# Fitting a nanobody to the strands of a DUF2914 domain

The target, a bacterial DUF2914 domain-containing protein, offers a site built mostly from β-strands, with aromatic side chains lying among hydroxyl groups and charges. A binder has to cover the greasy parts without leaving the polar groups, including those of the backbone, short of partners.

Target sequence: MIILTGEQMFTIIGSMAIEIDEPIKVGAVFSRGEVRPVWFSWKGRQVKIKETAFTWKSREGRAVILHFSVTDGQGLYEVCYNKESLGWRITKSEEQ

Starting nanobody, numbered sequentially along the chain: EVQLAESGGGLVEPGGSLRLSCAASGRTISDYAMGWGRQAPGKQRELVATILTSGQIYYVDSVKGRFTISRDNAKNTVYLQMNSLKPEDTAVYYCNANRTSDDGFLLDSWGQGTQVTVSS

Computed backbone of the complex, before any changes:
């Protein structure tokens, strides 16, 4: 593996996109059955979402999971919302 | 509301190249974070590349150095140049457009997808 300048290529061995699975507090807008996260709290700090880069859905059993790739202008994060449990989790972090 | 149509998928040998196009209509793509996702059989969909409204570009690590996302606002089209293709890149590739409306709604649009198969 060639190590390049991007922030996600910080080690000789591999990428720095980190797989996670932690509950988080999220401020979100709910309107017409749609959900948009606006901020979340993680590791003792609040991350303000500047833009949503990508969205998709998955299922865990009966639960529909909404996934959001979001940025605060510094890094890219994946957060998800379980429409059954009504809980939010962070699943990926890739800081720049 | 923007509508998206992908094209350029196909069958290619390992090491080959393809260029995907995402033609948009209804609104200008300059207002959107434009991205490409992919989904292999039995796998969850993953982000491949995105170009934000700011012009910032992100790639998933597995495609860095091989794939290039670009946009042509005059043609209202987003491209994904895919070089040095590997069998692991085999998937349906989807174009995605996201923006936040003035009223605070997250507006997302998806294309129908285009199949890319990398096989000898």
């Amino acid at each position: 593996m060639i190590i390049l300048t991007g922030e996600q290529m910080f080690t000789i061995i591999g990428s720095m996109a980190i797989e996670i699975d932690e509950p988080i507090k999220v401020g979100a807008v709910f309107s017409r059955g749609e959900v948009r996260p606006v901020w979340f709290s993680w590791k003792g700090r609040q991350v303000k979402i500047k833009e949503t880069a990508f969205t998709w859905k998955s299922r865990e059993g009966r639960a529909v999971i909404l996934h959001f790739s979001v940025t605060d202008g510094q890094g890219l994060y994946e957060v998800c919302y379980n429409k059954e449990s009504l809980g939010w989790r962070i699943t990926k972090s890739e800081e720049q | 509301e923007v509508q998206l149509a992908e094209s350029g998928g196909g069958l290619v040998e390992p090491g080959g190249s393809l260029r995907l196009s995402c033609a948009a209509s209804g609104r200008t793509i300059s207002d959107y974070a434009m991205g490409w996702g992919r989904q292999a059989p039995g796998k969850q969909r993953e982000l491949v590349a995105t170009i934000l409204t700011s012009g910032q570009i992100y790639y998933v690590d597995s495609v860095k150095g091989r794939f290039t996302i670009s946009r042509d606002n005059a043609k209202n089209t987003v491209y994904l140049q895919m070089n040095s293709l590997k069998p692991e890149d085999t998937a349906v590739y989807y174009c995605n457009a996201n923006r936040t409306s003035d009223d605070g709604f997250l507006l997302d649009s998806w294309g129908q997808g285009t199949q890319v198969t990398v096989s000898s």

All structures here were computed, and every effect on binding is a judgment drawn from a predicted interface, not a measurement. Each mutant was built from, and compared with, the working design, the best one up to that point.

## 1. T28P

T28P left predicted binding essentially unchanged and was not kept. This CDR1 position had no lasting contact with the target as either threonine or proline. Some packing elsewhere, against target Glu51, Gln96 and Arg32, disappeared at no evident cost.

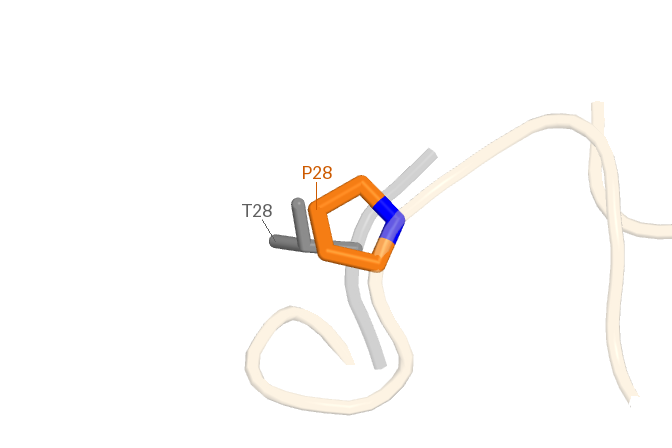
T28P, with no target residue near enough to draw; close-ups show the old side chain in gray, the new one in orange and target residues in blue. In every panel, a dashed line is a polar contact in that particular model; the description keeps to bonds found in a majority of the models.

## 2. S54R

With S54R in CDR2, predicted binding stayed about level. The serine had only grazed target Glu51, and the arginine found no steady partner, despite its positive charge and long reach. Serine stayed.

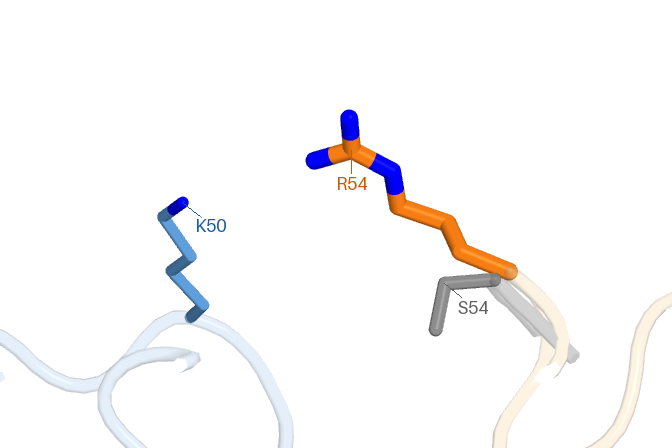
S54R, shown with target Lys50.

## 3. M34V

M34V strengthened predicted binding and entered the working design. Neither side chain at this CDR1 position made steady contact with the target, but binder Asn96 gained a hydrogen bond to the backbone of target Thr55. Residue 34 usually points into a nanobody's core, so the smaller, branched valine may have acted indirectly, by adjusting how the loops sat.

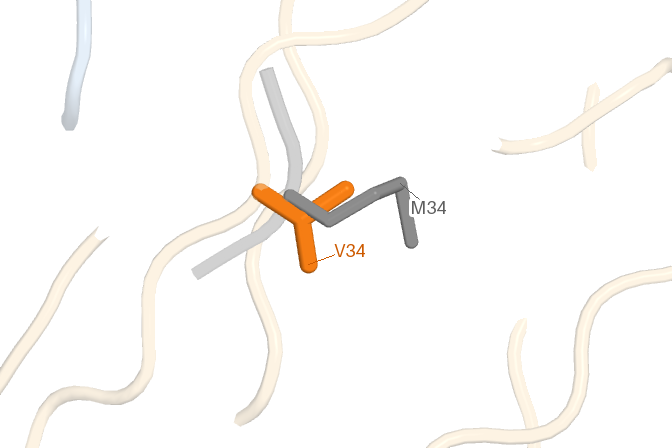
M34V, with no target residue close enough to appear.

## 4. N98Y

Predicted binding became much weaker with N98Y, which was discarded. In CDR3, the asparagine had lightly brushed the target strand from Thr52 to Thr55. Tyrosine pressed against Thr52 and Thr55, but binder Asn96 lost its bond to the Thr55 backbone, while binder Leu106 and Trp110 lost contact with target Phe68 and Trp56, respectively. The ring probably made room for itself at its neighbors' expense.

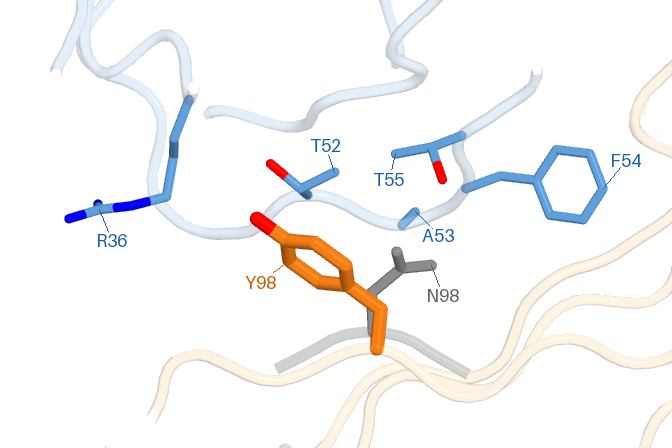
N98Y beside target Arg36, Thr52, Ala53, Phe54 and Thr55.

## 5. D108S

D108S gave stronger predicted binding and was carried forward with M34V. Both aspartate and serine at this CDR3 position hydrogen-bonded to target Thr55. Serine may suit the spot because it makes that bond without the cost of partly burying a charge. Farther away, binder Gln56 and Tyr58 gained hydrogen bonds to the backbone of target Gly73, while some packing against target Glu51 and Ala53 was lost.

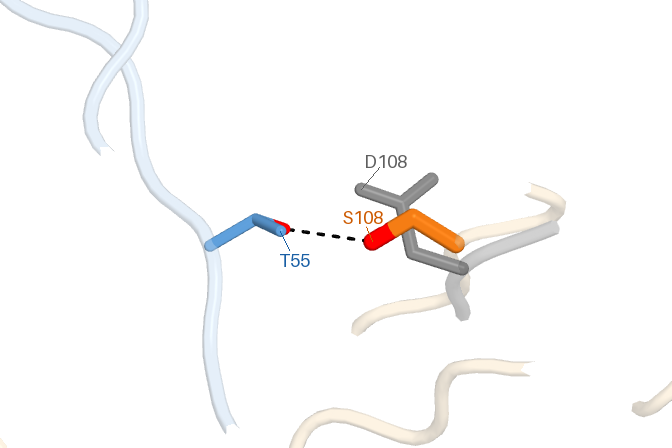
D108S next to target Thr55.

## 6. Q56K

Q56K made no appreciable difference to predicted binding, so glutamine was retained. At this CDR2 position, lysine reproduced the hydrogen bond to the backbone of target Gly73, though binder Tyr58 stopped resting against target Thr71. Either side chain can donate to a backbone carbonyl, and the charge seemed to add nothing.

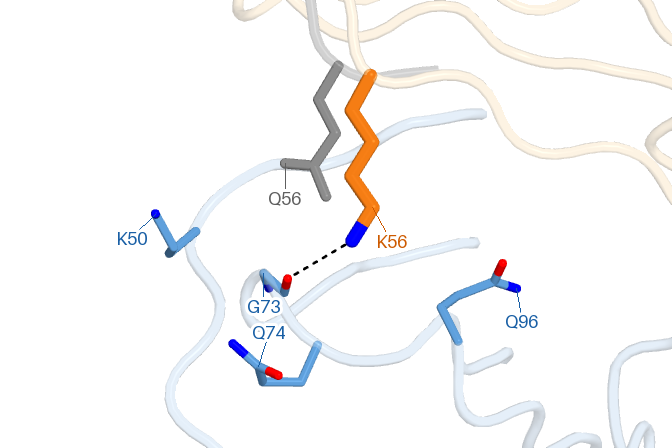
Q56K among target Lys50, Gly73, Gln74 and Gln96.

## 7. N96P

N96P sharply weakened predicted binding and was dropped. Proline in this CDR3 position still lay against target Phe54, but it lacked the asparagine's hydrogen bond to the Thr55 backbone. Binder Asn98 also lost contact with target Thr52. Proline has no hydrogen-bond donor and restricts the backbone, so both the missing bond and a distorted loop base may have contributed.

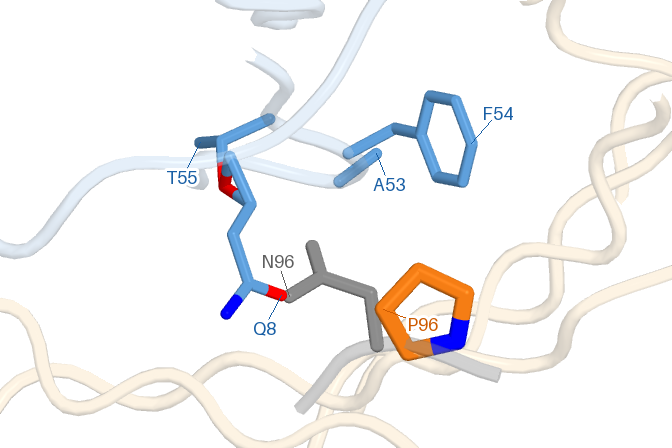
N96P with target Gln8, Ala53, Phe54 and Thr55.

## 8. T100V

Predicted binding held steady with T100V in CDR3, and the substitution was not adopted. Threonine and valine have nearly the same shape, and both leaned on target Arg36. The hydroxyl therefore appeared dispensable.

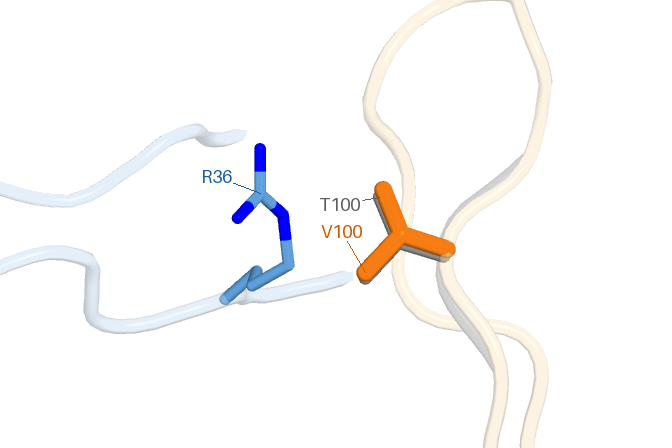
T100V alongside target Arg36.

## 9. Y58Q

Y58Q had little effect on predicted binding, and tyrosine stayed. This CDR2 residue had rested against target Thr71 and hydrogen-bonded to both it and the Gly73 backbone. Glutamine kept the Thr71 bond, gave up the rest, and lay against target Leu76 and Gln96 instead. The exchange looked roughly even.

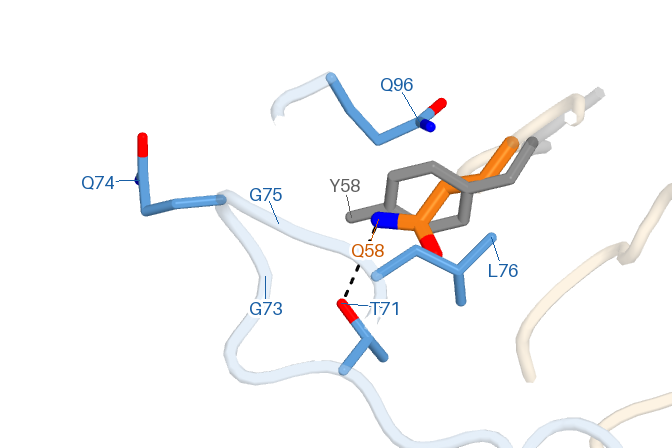
Y58Q near target Thr71, Gly73, Gln74, Gly75, Leu76 and Gln96.

## 10. T50V

The T50V mutant was predicted to bind about as well as the working design and did not replace it. Valine covered target Ala53 from CDR2 just as threonine had. Binder Tyr58 moved from target Thr71 to Glu94, binder Gln56 lost its bond to target Gly73, and binder Ala33 regained contact with target Glu51. This edge of the interface seemed to allow several comparable arrangements.

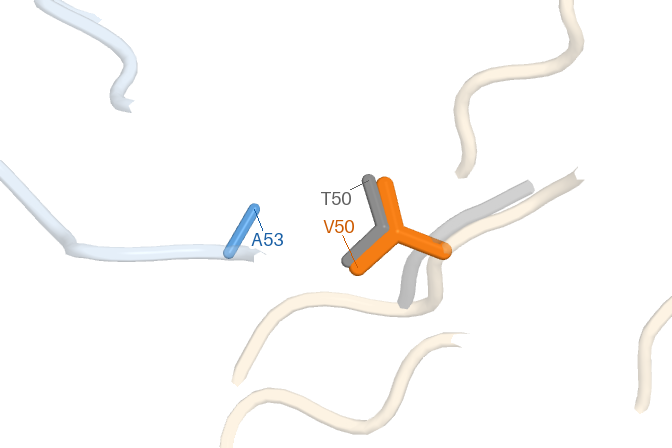
T50V facing target Ala53.

## 11. F105T

Stronger predicted binding followed F105T, which joined M34V and D108S in the working design. In CDR3, phenylalanine had simply lain against target Ser31. Threonine hydrogen-bonded to Ser31 and fitted against both it and Glu34. Binder Asn98 also gained a hydrogen bond to target Thr55, and binder Ala33 contacted target Glu51. A small side chain with both a hydroxyl and a methyl plausibly matched this polar patch better than a ring.

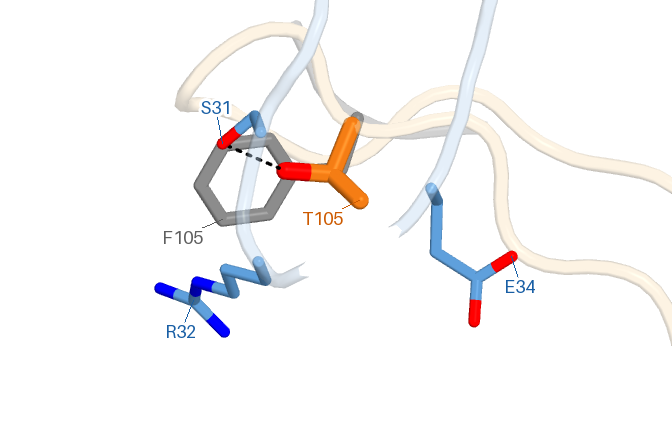
F105T with target Ser31, Arg32 and Glu34.

## 12. N98Y

On the updated working design, N98Y weakened predicted binding and was set aside. Asparagine had been touching target Thr52 and hydrogen-bonding to Thr55. Tyrosine spread over target Ala53, Phe54 and Thr55 and bonded to both the side chain and backbone of Thr55. Yet binder Asn96 again lost its bond to that backbone, and binder Arg45 lost contact with target Trp56. In both backgrounds, the ring's own contacts apparently failed to repay what it displaced.

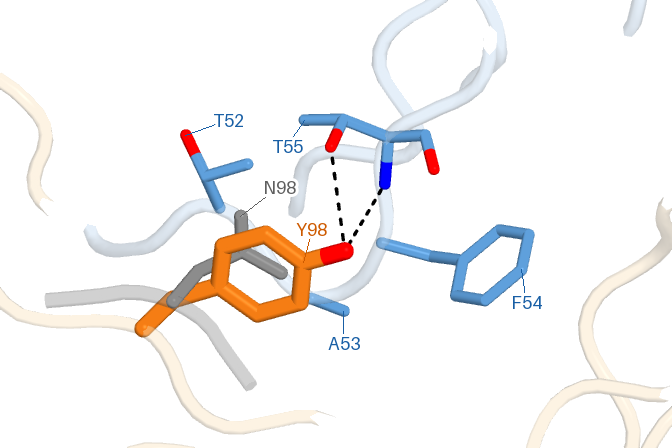
N98Y along target Thr52, Ala53, Phe54 and Thr55.

## 13. L106F

L106F caused a large drop in predicted binding and was rejected. From CDR3, leucine had nestled among target Arg36, Thr52 and Phe68. Phenylalanine kept Arg36 and Thr52 but met Thr55 in place of Phe68, and binder Asn98 lost its bond to Thr55. New contacts from binder Thr100 to target Arg36 and from binder Thr105 to target Arg32 did not compensate. The rigid ring was probably the wrong shape for the recess.

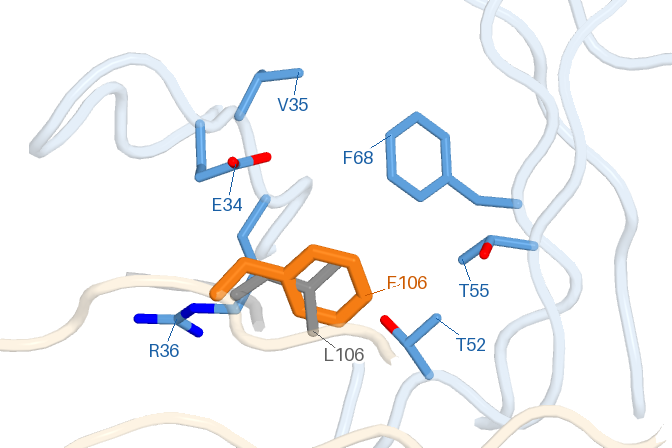
L106F amid target Glu34, Val35, Arg36, Thr52, Thr55 and Phe68.

## 14. L106T

Predicted binding was weaker with L106T, so leucine remained. Threonine reached only target Arg36, leaving Thr52 and Phe68 behind. Nearby, binder Thr105 shifted toward target Val29 and Phe30, and binder Asp103 took over the hydrogen bond to target Ser31. Both replacements for leucine lost Phe68, which suggests that reaching this ring requires the right length and shape.

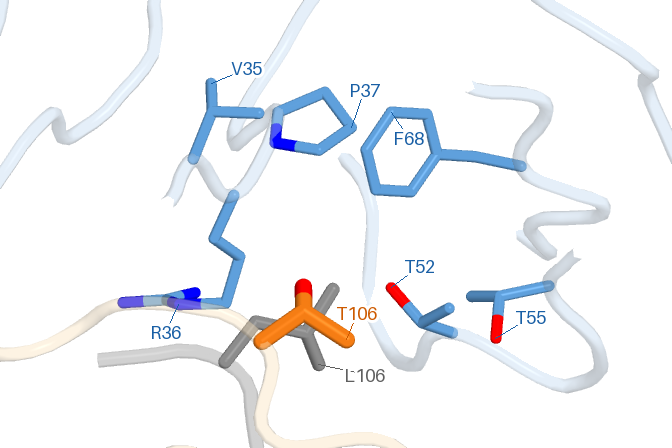
L106T with target Val35, Arg36, Pro37, Thr52, Thr55 and Phe68.

## 15. T105E

T105E weakened predicted binding and was not taken up. Threonine's hydrogen bond to target Ser31 and its snug fit against Ser31 and Glu34 gave way to glancing contact with Ser31 and Arg32. Binder Asn98 also lost its bond to target Thr55. Glutamate may have been too long, and its charge unwelcome near Glu34.

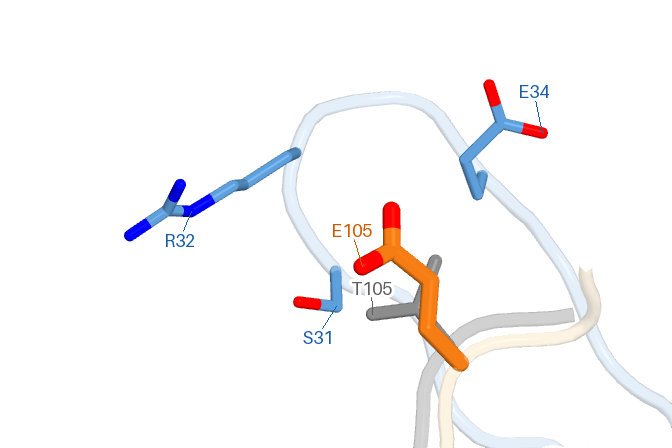
T105E beside target Ser31, Arg32 and Glu34.

## 16. T105D

The T105D mutant had weaker predicted binding, and threonine stayed. Aspartate kept the hydrogen bond to target Ser31 and added a salt bridge to Arg32, but lost the packing against Ser31 and Glu34. Binder Asn98 lost its bond to target Thr55, and binder Tyr58 its packing against target Thr71. An exposed salt bridge competes with water and was probably a poor trade for close fit.

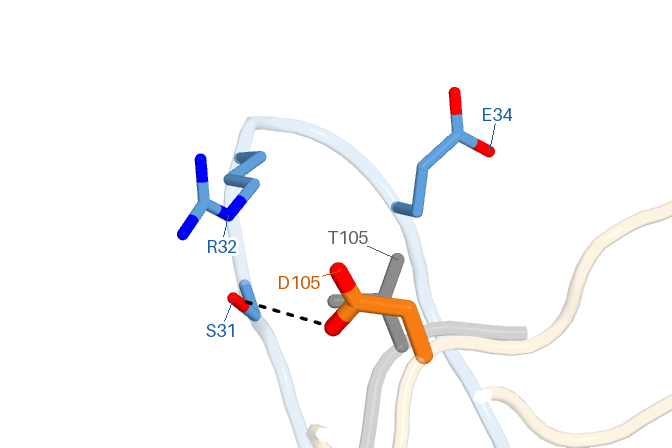
T105D near target Ser31, Arg32 and Glu34.

## 17. L52Q

L52Q brought no real change in predicted binding and was not kept. In CDR2, leucine had touched target Glu51, Ala53 and Thr71, whereas glutamine touched only Glu51. Binder Asn98 lost its bond to target Thr55. Meanwhile the backbones of binder Tyr59 and Asp61 gained hydrogen bonds to target Gln96 and Glu94, respectively, perhaps offsetting those losses.

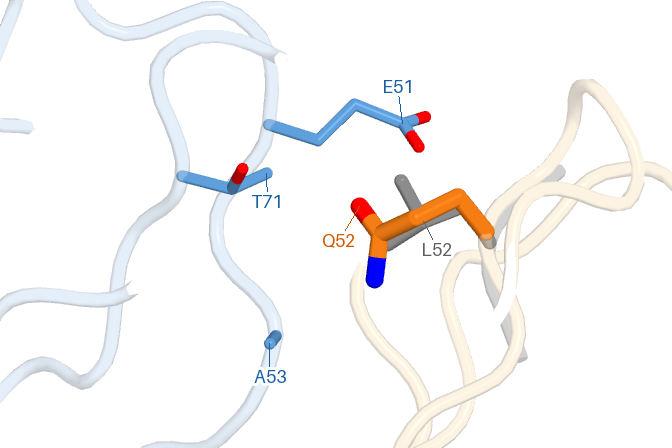
L52Q with target Glu51, Ala53 and Thr71.

## 18. T105S

With T105S, predicted binding weakened, and threonine was retained. Serine preserved the hydrogen bond to target Ser31 but not the packing against Ser31 and Glu34. Binder Ala33 lost contact with target Glu51, and binder Asn98 its bond to target Thr55. Since serine is threonine without the methyl, that group likely supplied the close fit and helped position the loop.

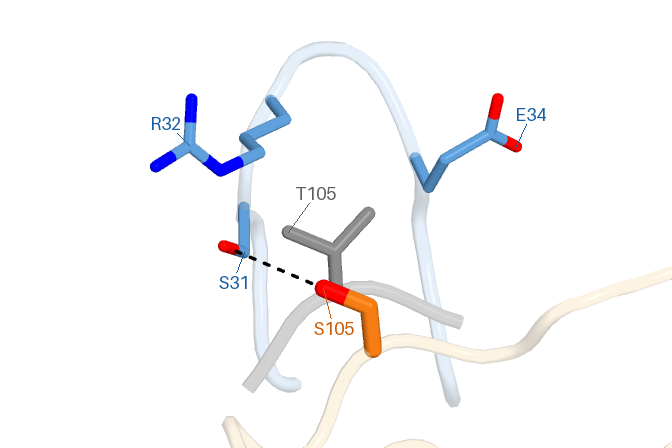
T105S next to target Ser31, Arg32 and Glu34.

## What this target wants from a binder

The best design was M34V/F105T/D108S, with a confidently modelled interface and much stronger predicted binding than the starting nanobody.

Final sequence: EVQLAESGGGLVEPGGSLRLSCAASGRTISDYAVGWGRQAPGKQRELVATILTSGQIYYVDSVKGRFTISRDNAKNTVYLQMNSLKPEDTAVYYCNANRTSDDGTLLSSWGQGTQVTVSS

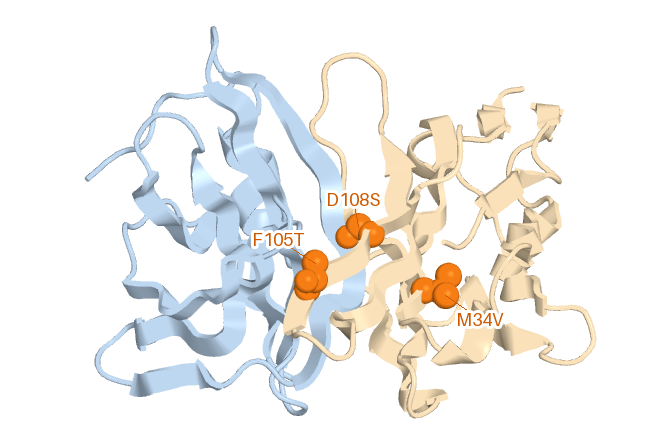
The final complex, with the target in pale blue, the binder in pale orange and the side chains changed from the start as orange spheres.

The predictions favor compact, neutral hydrogen-bonding groups around target Thr55, supplied by binder Asn96, Asn98 and Ser108. Every mutant that lost the bond from Asn96 to the Thr55 backbone had weaker predicted binding. They also favor leucine at binder position 106, reaching target Phe68, and threonine at 105, combining a hydrogen bond to target Ser31 with packing against Ser31 and Glu34. Behind the interface, valine was preferred to methionine at binder position 34.

Binder framework residues Gln44, Arg45 and Leu47 covered the aromatic patch of target Phe54 and Trp56, Trp110 met target Thr55, and Thr53 hydrogen-bonded to target Glu51. None was varied, so their preferences remain unknown. The substitutions tried at binder positions 28, 50, 52, 54, 56, 58 and 100 were tolerated but brought no predicted gain.

The predictions argue against proline at binder position 96, aromatic rings at 98, 105 or 106, a shortened side chain at 105 or 106, and acids at 105 or 108. Throughout CDR3, they favor side chains that fit closely and leave their neighbors' contacts intact.